The target is a sensor domain-containing protein from Thermomonosporaceae, with the sequence: MTRRILPVLLLATAATASGCGGDGGGPSPASTARAQLGGAGYTAAQLEQALITDLPGYRRAGAPDSGEYGALRSVQHFRQLQRAVKVDRPDCARTDPAAALDAATPAAIVSFTKGGGVSVTETLLSLPDDQAARLVGERTPAGCRTFTTTVGAQKAEHRVVEPPPGTIGQGSRTVGVTTVSGNSHTKTWYVVLRGRRTVTTISLFGPVATRADAEDIARRADEQARRILS

The starting design is an 81-residue minibinder: MLYKDITDKDTGQELFVFAFWLKQFIDKKGRTIARYAAYLVDLEGKVHSSMKADINEAEVEDDEQVLDKIAERIYEKYQNQ

Modelled complex:
Amino acid sequence: MTRRILPVLLLATAATASGCGGDGGGPSPASTARAQLGGAGYTAAQLEQALITDLPGYRRAGAPDSGEYGALRSVQHFRQLQRAVKVDRPDCARTDPAAALDAATPAAIVSFTKGGGVSVTETLLSLPDDQAARLVGERTPAGCRTFTTTVGAQKAEHRVVEPPPGTIGQGSRTVGVTTVSGNSHTKTWYVVLRGRRTVTTISLFGPVATRADAEDIARRADEQARRILS
Amino acid sequence: MLYKDITDKDTGQELFVFAFWLKQFIDKKGRTIARYAAYLVDLEGKVHSSMKADINEAEVEDDEQVLDKIAERIYEKYQNQ
Repeated sequence: MTRRILPVLLLATAATASGCGGDGGGPSPASTARAQLGGAGYTAAQLEQALITDLPGYRRAGAPDSGEYGALRSVQHFRQLQRAVKVDRPDCARTDPAAALDAATPAAIVSFTKGGGVSVTETLLSLPDDQAARLVGERTPAGCRTFTTTVGAQKAEHRVVEPPPGTIGQGSRTVGVTTVSGNSHTKTWYVVLRGRRTVTTISLFGPVATRADAEDIARRADEQARRILS
Repeated sequence: MLYKDITDKDTGQELFVFAFWLKQFIDKKGRTIARYAAYLVDLEGKVHSSMKADINEAEVEDDEQVLDKIAERIYEKYQNQ
């Protein structure tokens, strides 16, 4: 039984306020020595350099994080939160949407914030081109356009819209989610795009977040990645 | 979403505070308030406590300070349950 709410990349979002006890531990020699080879993909250090460094109107929320996907702190904290989430339609639930990704997948993540509850997260992955195509090609299941989540005593209703496939990078997917909890309305726009041996995910969270803004950020991320990665 | 690790002082159990921004509004005194939904969760996903937390944005400089205030409040609630 395959369970999907959104692709794994759409859940790597918004977990960006680090409760850091941060030391700036350097990368291991092994991870920095992983060579850039044609069909071999990119190292986590290369992906980190290829992240957006500046996003007009935003402030960066802490330092970028990079390494193996399964070891990233934001990924681990999302997995912990997912264990607490109950979904009324189990087929729409993903307890770990990254379960299809190898935990050793090279990855880098950065986040940005501005006032009014607005945040952006970029995740950049090195993946074989066929796997990148599959991630971008996924679609919201018809039965999962609405669903309810419960955490403790609090419930939220989610409504999903998915426009036709896009053309950012070598192909892209955009998904919008409106979430209602009590009298709170929030929006999240996810853009998943592929490049050569890469996948980029942009999440834009905010009460007035738009598709156009999320896709503009995704184009900037694609331009940066293409400039830095060859 | 904001998160912070905390330890139950009495049991040593590892717990996590998660906080989700819900909205911003101006209160009766003209203060800008950010409202969060907050949860205290263990490693197995059990929710030990939850609350809405209103943060006066003038009293905080960043998300760490927001999270520290929320964690203090939800842990206090948890201890009194």

The site combines a target helix bearing H77, Q80 and L81 with strands and loops that include V151, G152, Q154, S184, T186 and F205. The binder's second strand spans both parts, setting F16, F18 and F20 against the helix and W21 against target G116, G117, T186, F205 and P207. Binder Y39 and V47 cover the stretch from target V151 to Q154.

All structures and effects reported here come from computational prediction rather than measurement. Each trial is made from, and compared with, the best design so far, called the reference.

## Trial 1: A37I and E44N

With A37I and E44N, predicted affinity is maintained. On the third strand, isoleucine rests against target Q154, which alanine only grazed, while loop position 44 stays at the fringe of target R83. Binder E61 gains a backbone hydrogen bond to target R59, but the added contacts bring no net benefit and neither edit is kept.

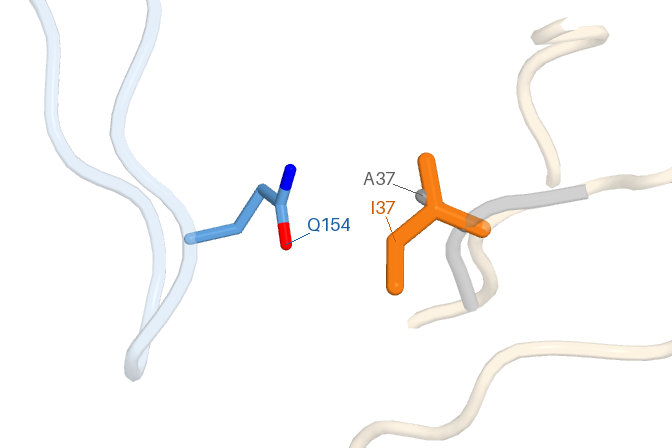
A37I beside target Q154, with the old side chain in gray, the new one in orange and the target in blue. Only one of the repeated predictions is pictured each time, with dashes for its possible hydrogen bonds; only those that persist from model to model count as bonds in the text.

## Trial 2: F16L and V47R

For this binder, F16L with V47R greatly hinders predicted binding. Leucine retains target Q80 and adds H77, and arginine still lies against target G152. However, binder F18 loses target H77, and binder W21 loses target F205. A long, charged residue may fit poorly where valine sat, although this pair cannot apportion the loss. Both edits are dropped.

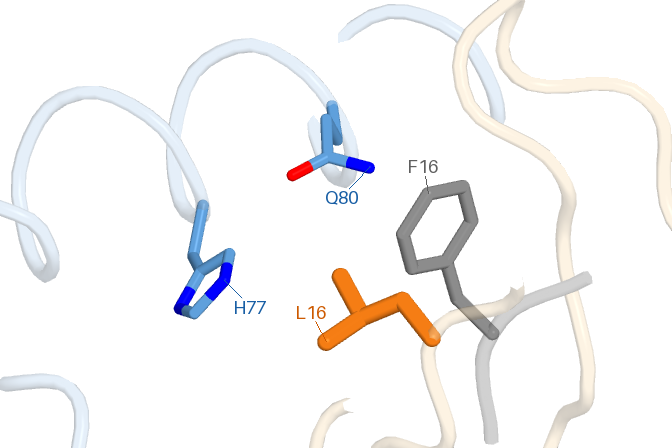
F16L with target H77 and Q80.

## Trial 3: E64D

Following E64D, the modelled complex is about equally stable. Shortening this acidic side chain on the binder's first helix removes a marginal contact with target C20, which apparently contributes little. The reference stands.

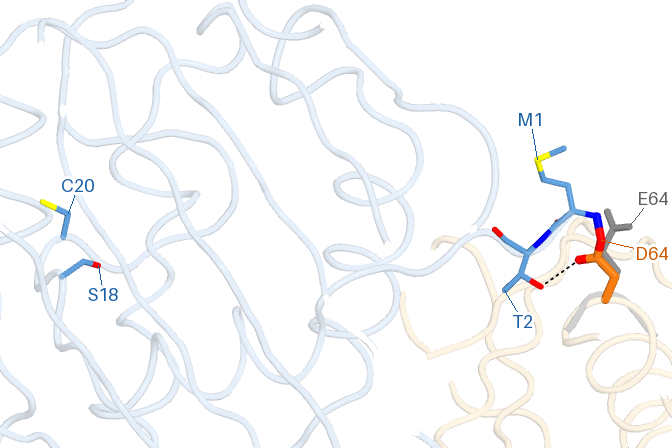
E64D with target M1, T2, S18 and C20.

## Trial 4: Y3N and M51T

The Y3N and M51T variant retains the predicted affinity of the reference. On the first strand, asparagine gives up tyrosine's contact with target S18 but stays against H77 and hydrogen-bonds to it, perhaps an even exchange. On the fourth strand, threonine loses methionine's faint contact with target Q154. Neither edit is adopted.

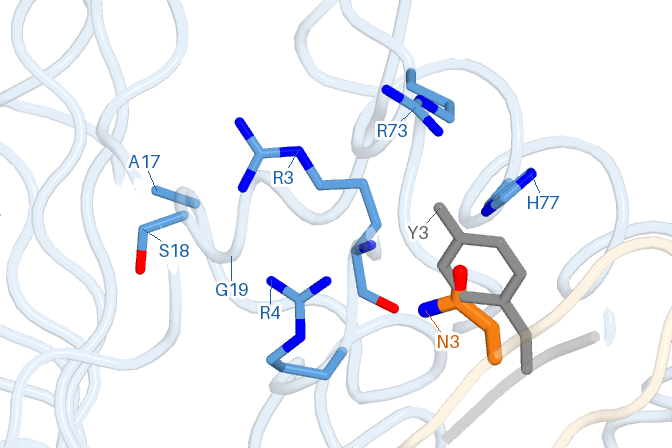
Y3N with nearby target residues, including S18, R73 and H77.

## Trial 5: V47Q

Predicted engagement of the target by the V47Q variant wanes sharply, and the edit is rejected. Valine in this binder loop rests on target G152, whereas the variant cannot be placed reliably, leaving no new contacts to interpret. A compact, nonpolar side chain plausibly suits the exposed backbone of a glycine better than a long, polar one. This also makes V47R the likelier cause of the loss in trial 2.

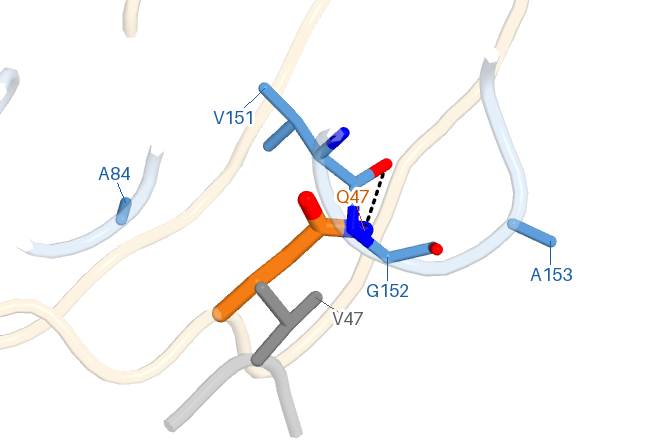
V47Q with target A84, V151, G152 and A153.

## Trial 6: F16H

The computed interface for F16H is likely as good as that of the reference. Phenylalanine lies against target Q80, while histidine touches and hydrogen-bonds to both H77 and Q80. Binder Y3 also reaches target A17 and S74. The new bonds may only repay the cost of taking polar groups out of water, and the edit is not kept.

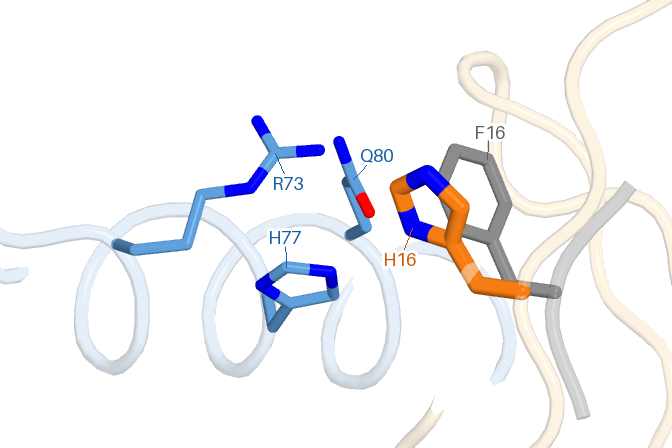
F16H with target R73, H77 and Q80.

## Trial 7: L67I

With L67I, predicted affinity improves, and the variant becomes the reference. Neither side chain at this first-helix position makes lasting contact with the target. The pose shifts, however, bringing binder F18 against target Q80 and giving binder E61 a backbone hydrogen bond to target R59. That bond appears without benefit in trial 1, so the gain may instead reflect altered packing within the binder that reseats its strands.

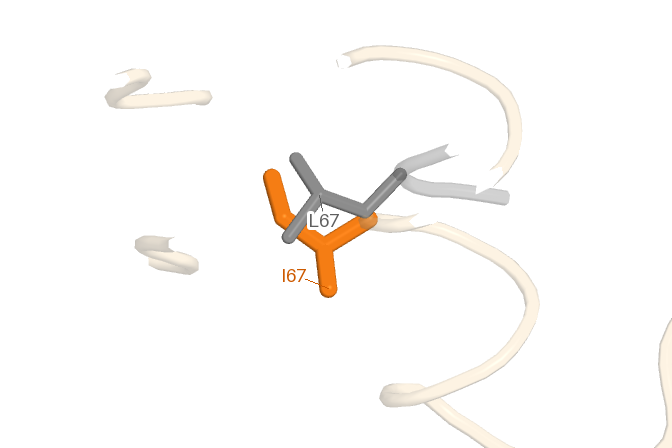
L67I, with no target residue near enough to be shown.

## Trial 8: L22Q and Y39F

Together, L22Q and Y39F help predicted binding, and both are carried forward. On the second strand, glutamine preserves leucine's packing and backbone hydrogen bond with target S184. On the third, phenylalanine lies against target V151 and Q154 as tyrosine did. The binder shifts, and its E61 loses the bond to target R59. These contacts do not explain the gain, and neither edit can be credited alone.

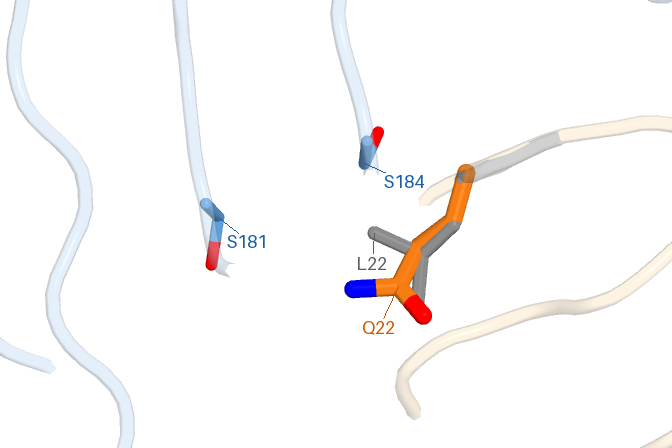
L22Q with target S181 and S184.

## Trial 9: F16T

Following F16T, the complex is predicted to be more stable, and the edit joins the reference. Phenylalanine in this background rests on target H77 and Q80; threonine keeps the first contact and hydrogen-bonds to Q80. Binder V41 and D42 gain backbone hydrogen bonds to the same glutamine, while V41 leaves target A84. Since histidine also bonds to Q80 without benefit, albeit in an earlier reference, threonine's advantage may be its small size, which could let the neighboring backbone approach.

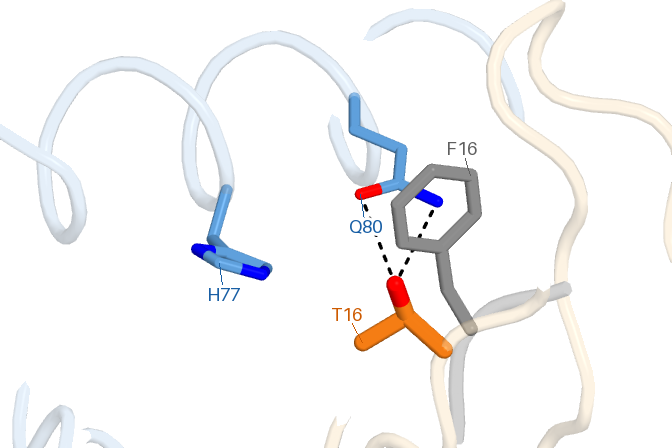
F16T with target H77 and Q80.

## Trial 10: A37T and L43E

The A37T and L43E variant retains the expected affinity of the reference. Threonine meets target Q154 more fully than alanine, and loop position 43 keeps its backbone hydrogen bond to target R83, which needs no particular side chain. The pose shifts and binder Q22 gains a hydrogen bond to target S184. As in trial 1, closer contact at position 37 brings no evident reward, and both edits are set aside.

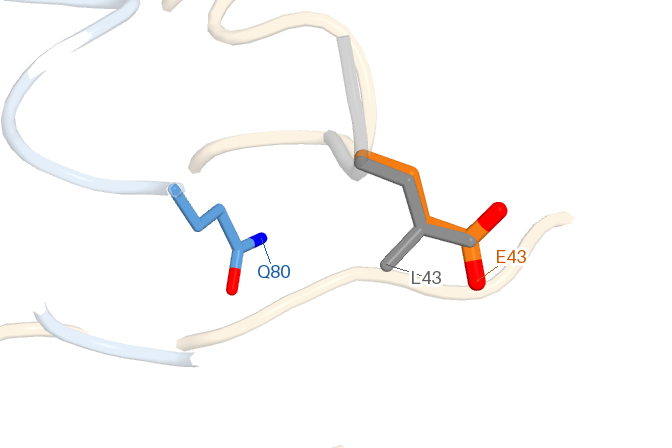
L43E with target Q80.

## Trial 11: F20Y and S50K

Modelled engagement by the F20Y and S50K variant persists essentially unchanged. The ring at position 20 leaves target L81 for F205 and gains a hydrogen bond to T186. On the fourth strand, lysine bonds to the backbone of target G152, where serine merely brushed A153. The new contacts may simply offset the lost nonpolar packing, and the reference stands.

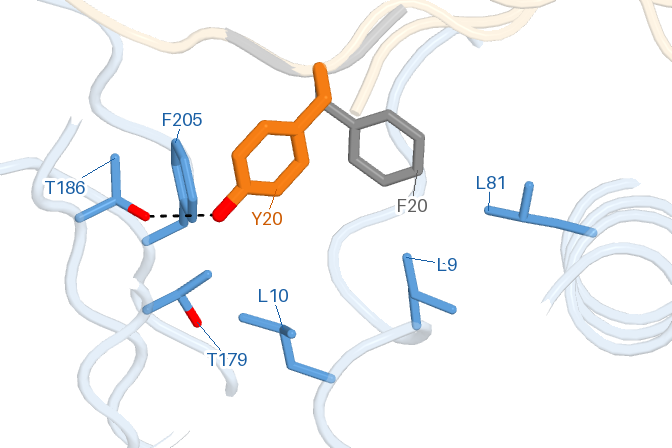
F20Y with nearby target residues, including L81, T186 and F205.

## Trial 12: A38S

The predicted interface for A38S is likely on a par with that of the reference. Neither residue at this third-strand position engages the target consistently. Binder K23 regains a hydrogen bond to target N183, present in the starting design, with no evident benefit. Alanine is retained.

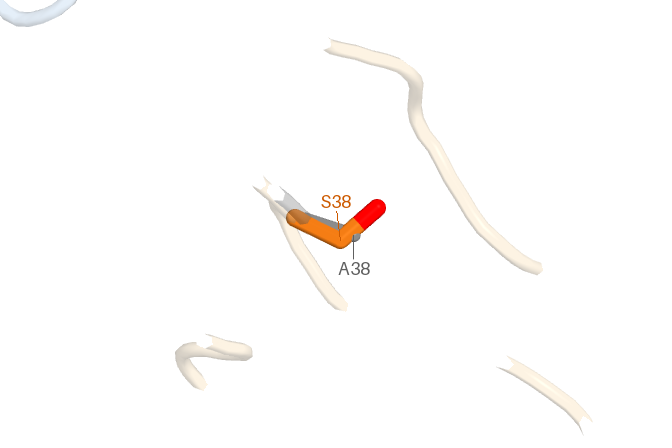
A38S, with no target residue near enough to be shown.

## Trial 13: D63Y

With D63Y, computed affinity is maintained. Aspartate on the first helix only skims target I5 and T113, whereas tyrosine settles against T113 and hydrogen-bonds to the backbone of K114. These contacts may be too peripheral to matter, and the edit is not kept.

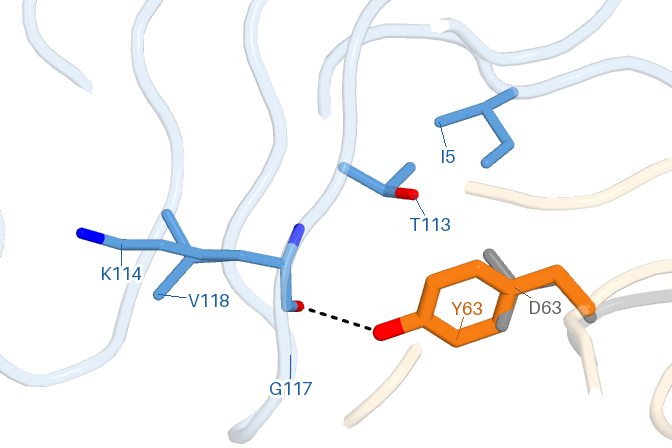
D63Y with target I5, T113, K114, G117 and V118.

## Trial 14: D42T

For this binder, D42T is predicted to be binding-neutral. Both residues make a backbone hydrogen bond from this loop to target Q80, which probably explains why removing the charge matters little. Aspartate stays.

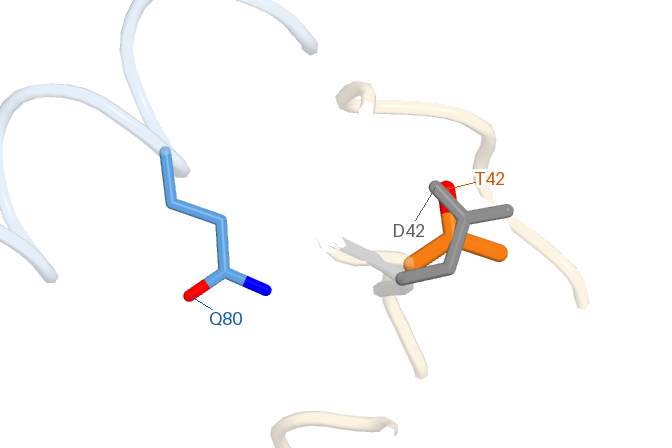
D42T with target Q80.

## Trial 15: E64D

Following E64D, now made in the updated reference, the modelled complex is about equally stable. Neither acidic side chain holds a contact with the target, consistent with the neutral result in trial 3. The edit is not adopted.

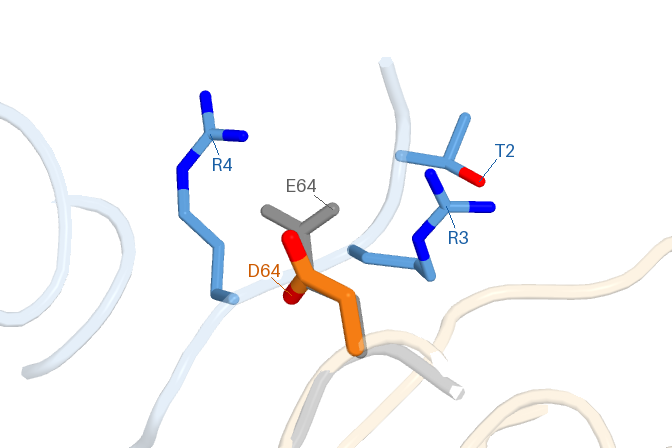
E64D with target T2, R3 and R4.

## The best design and the target's preferences

The best design of the series carries F16T, L22Q, Y39F and L67I, and is predicted to bind far better than the start, with a confidently modelled interface. Its sequence is: MLYKDITDKDTGQELTVFAFWQKQFIDKKGRTIARYAAFLVDLEGKVHSSMKADINEAEVEDDEQVIDKIAERIYEKYQNQ

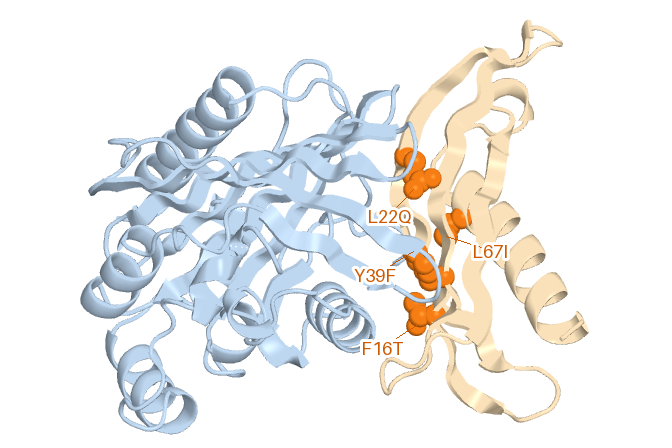
The final complex, with the target in pale blue, the binder in pale orange and the side chains changed from the start as orange spheres.

The predictions favor a binder that lays aromatic side chains across the site: F18 and F20 against target L81, W21 against the patch around target F205, and F39 against target V151 and Q154. Binder F18 and W21 are never varied, so their importance is inferred from contacts alone. At the binder's N-terminus, M1, L2 and Y3 meet target R4 to L6, and D5 forms a salt bridge with target R73.

Beside the target helix, a small, polar threonine is favored at binder position 16, with backbone hydrogen bonds from positions 41 to 43 securing target Q80 and R83. Within the binder, isoleucine is preferred to leucine at 67 despite making no direct contact, and Q22 with F39 is supported only as a pair. Extra contacts from binder positions 37, 50 and 63 offer no evident advantage. The clearest predicted liability is a long, polar or charged side chain at binder position 47, where a compact valine against target G152 is favored.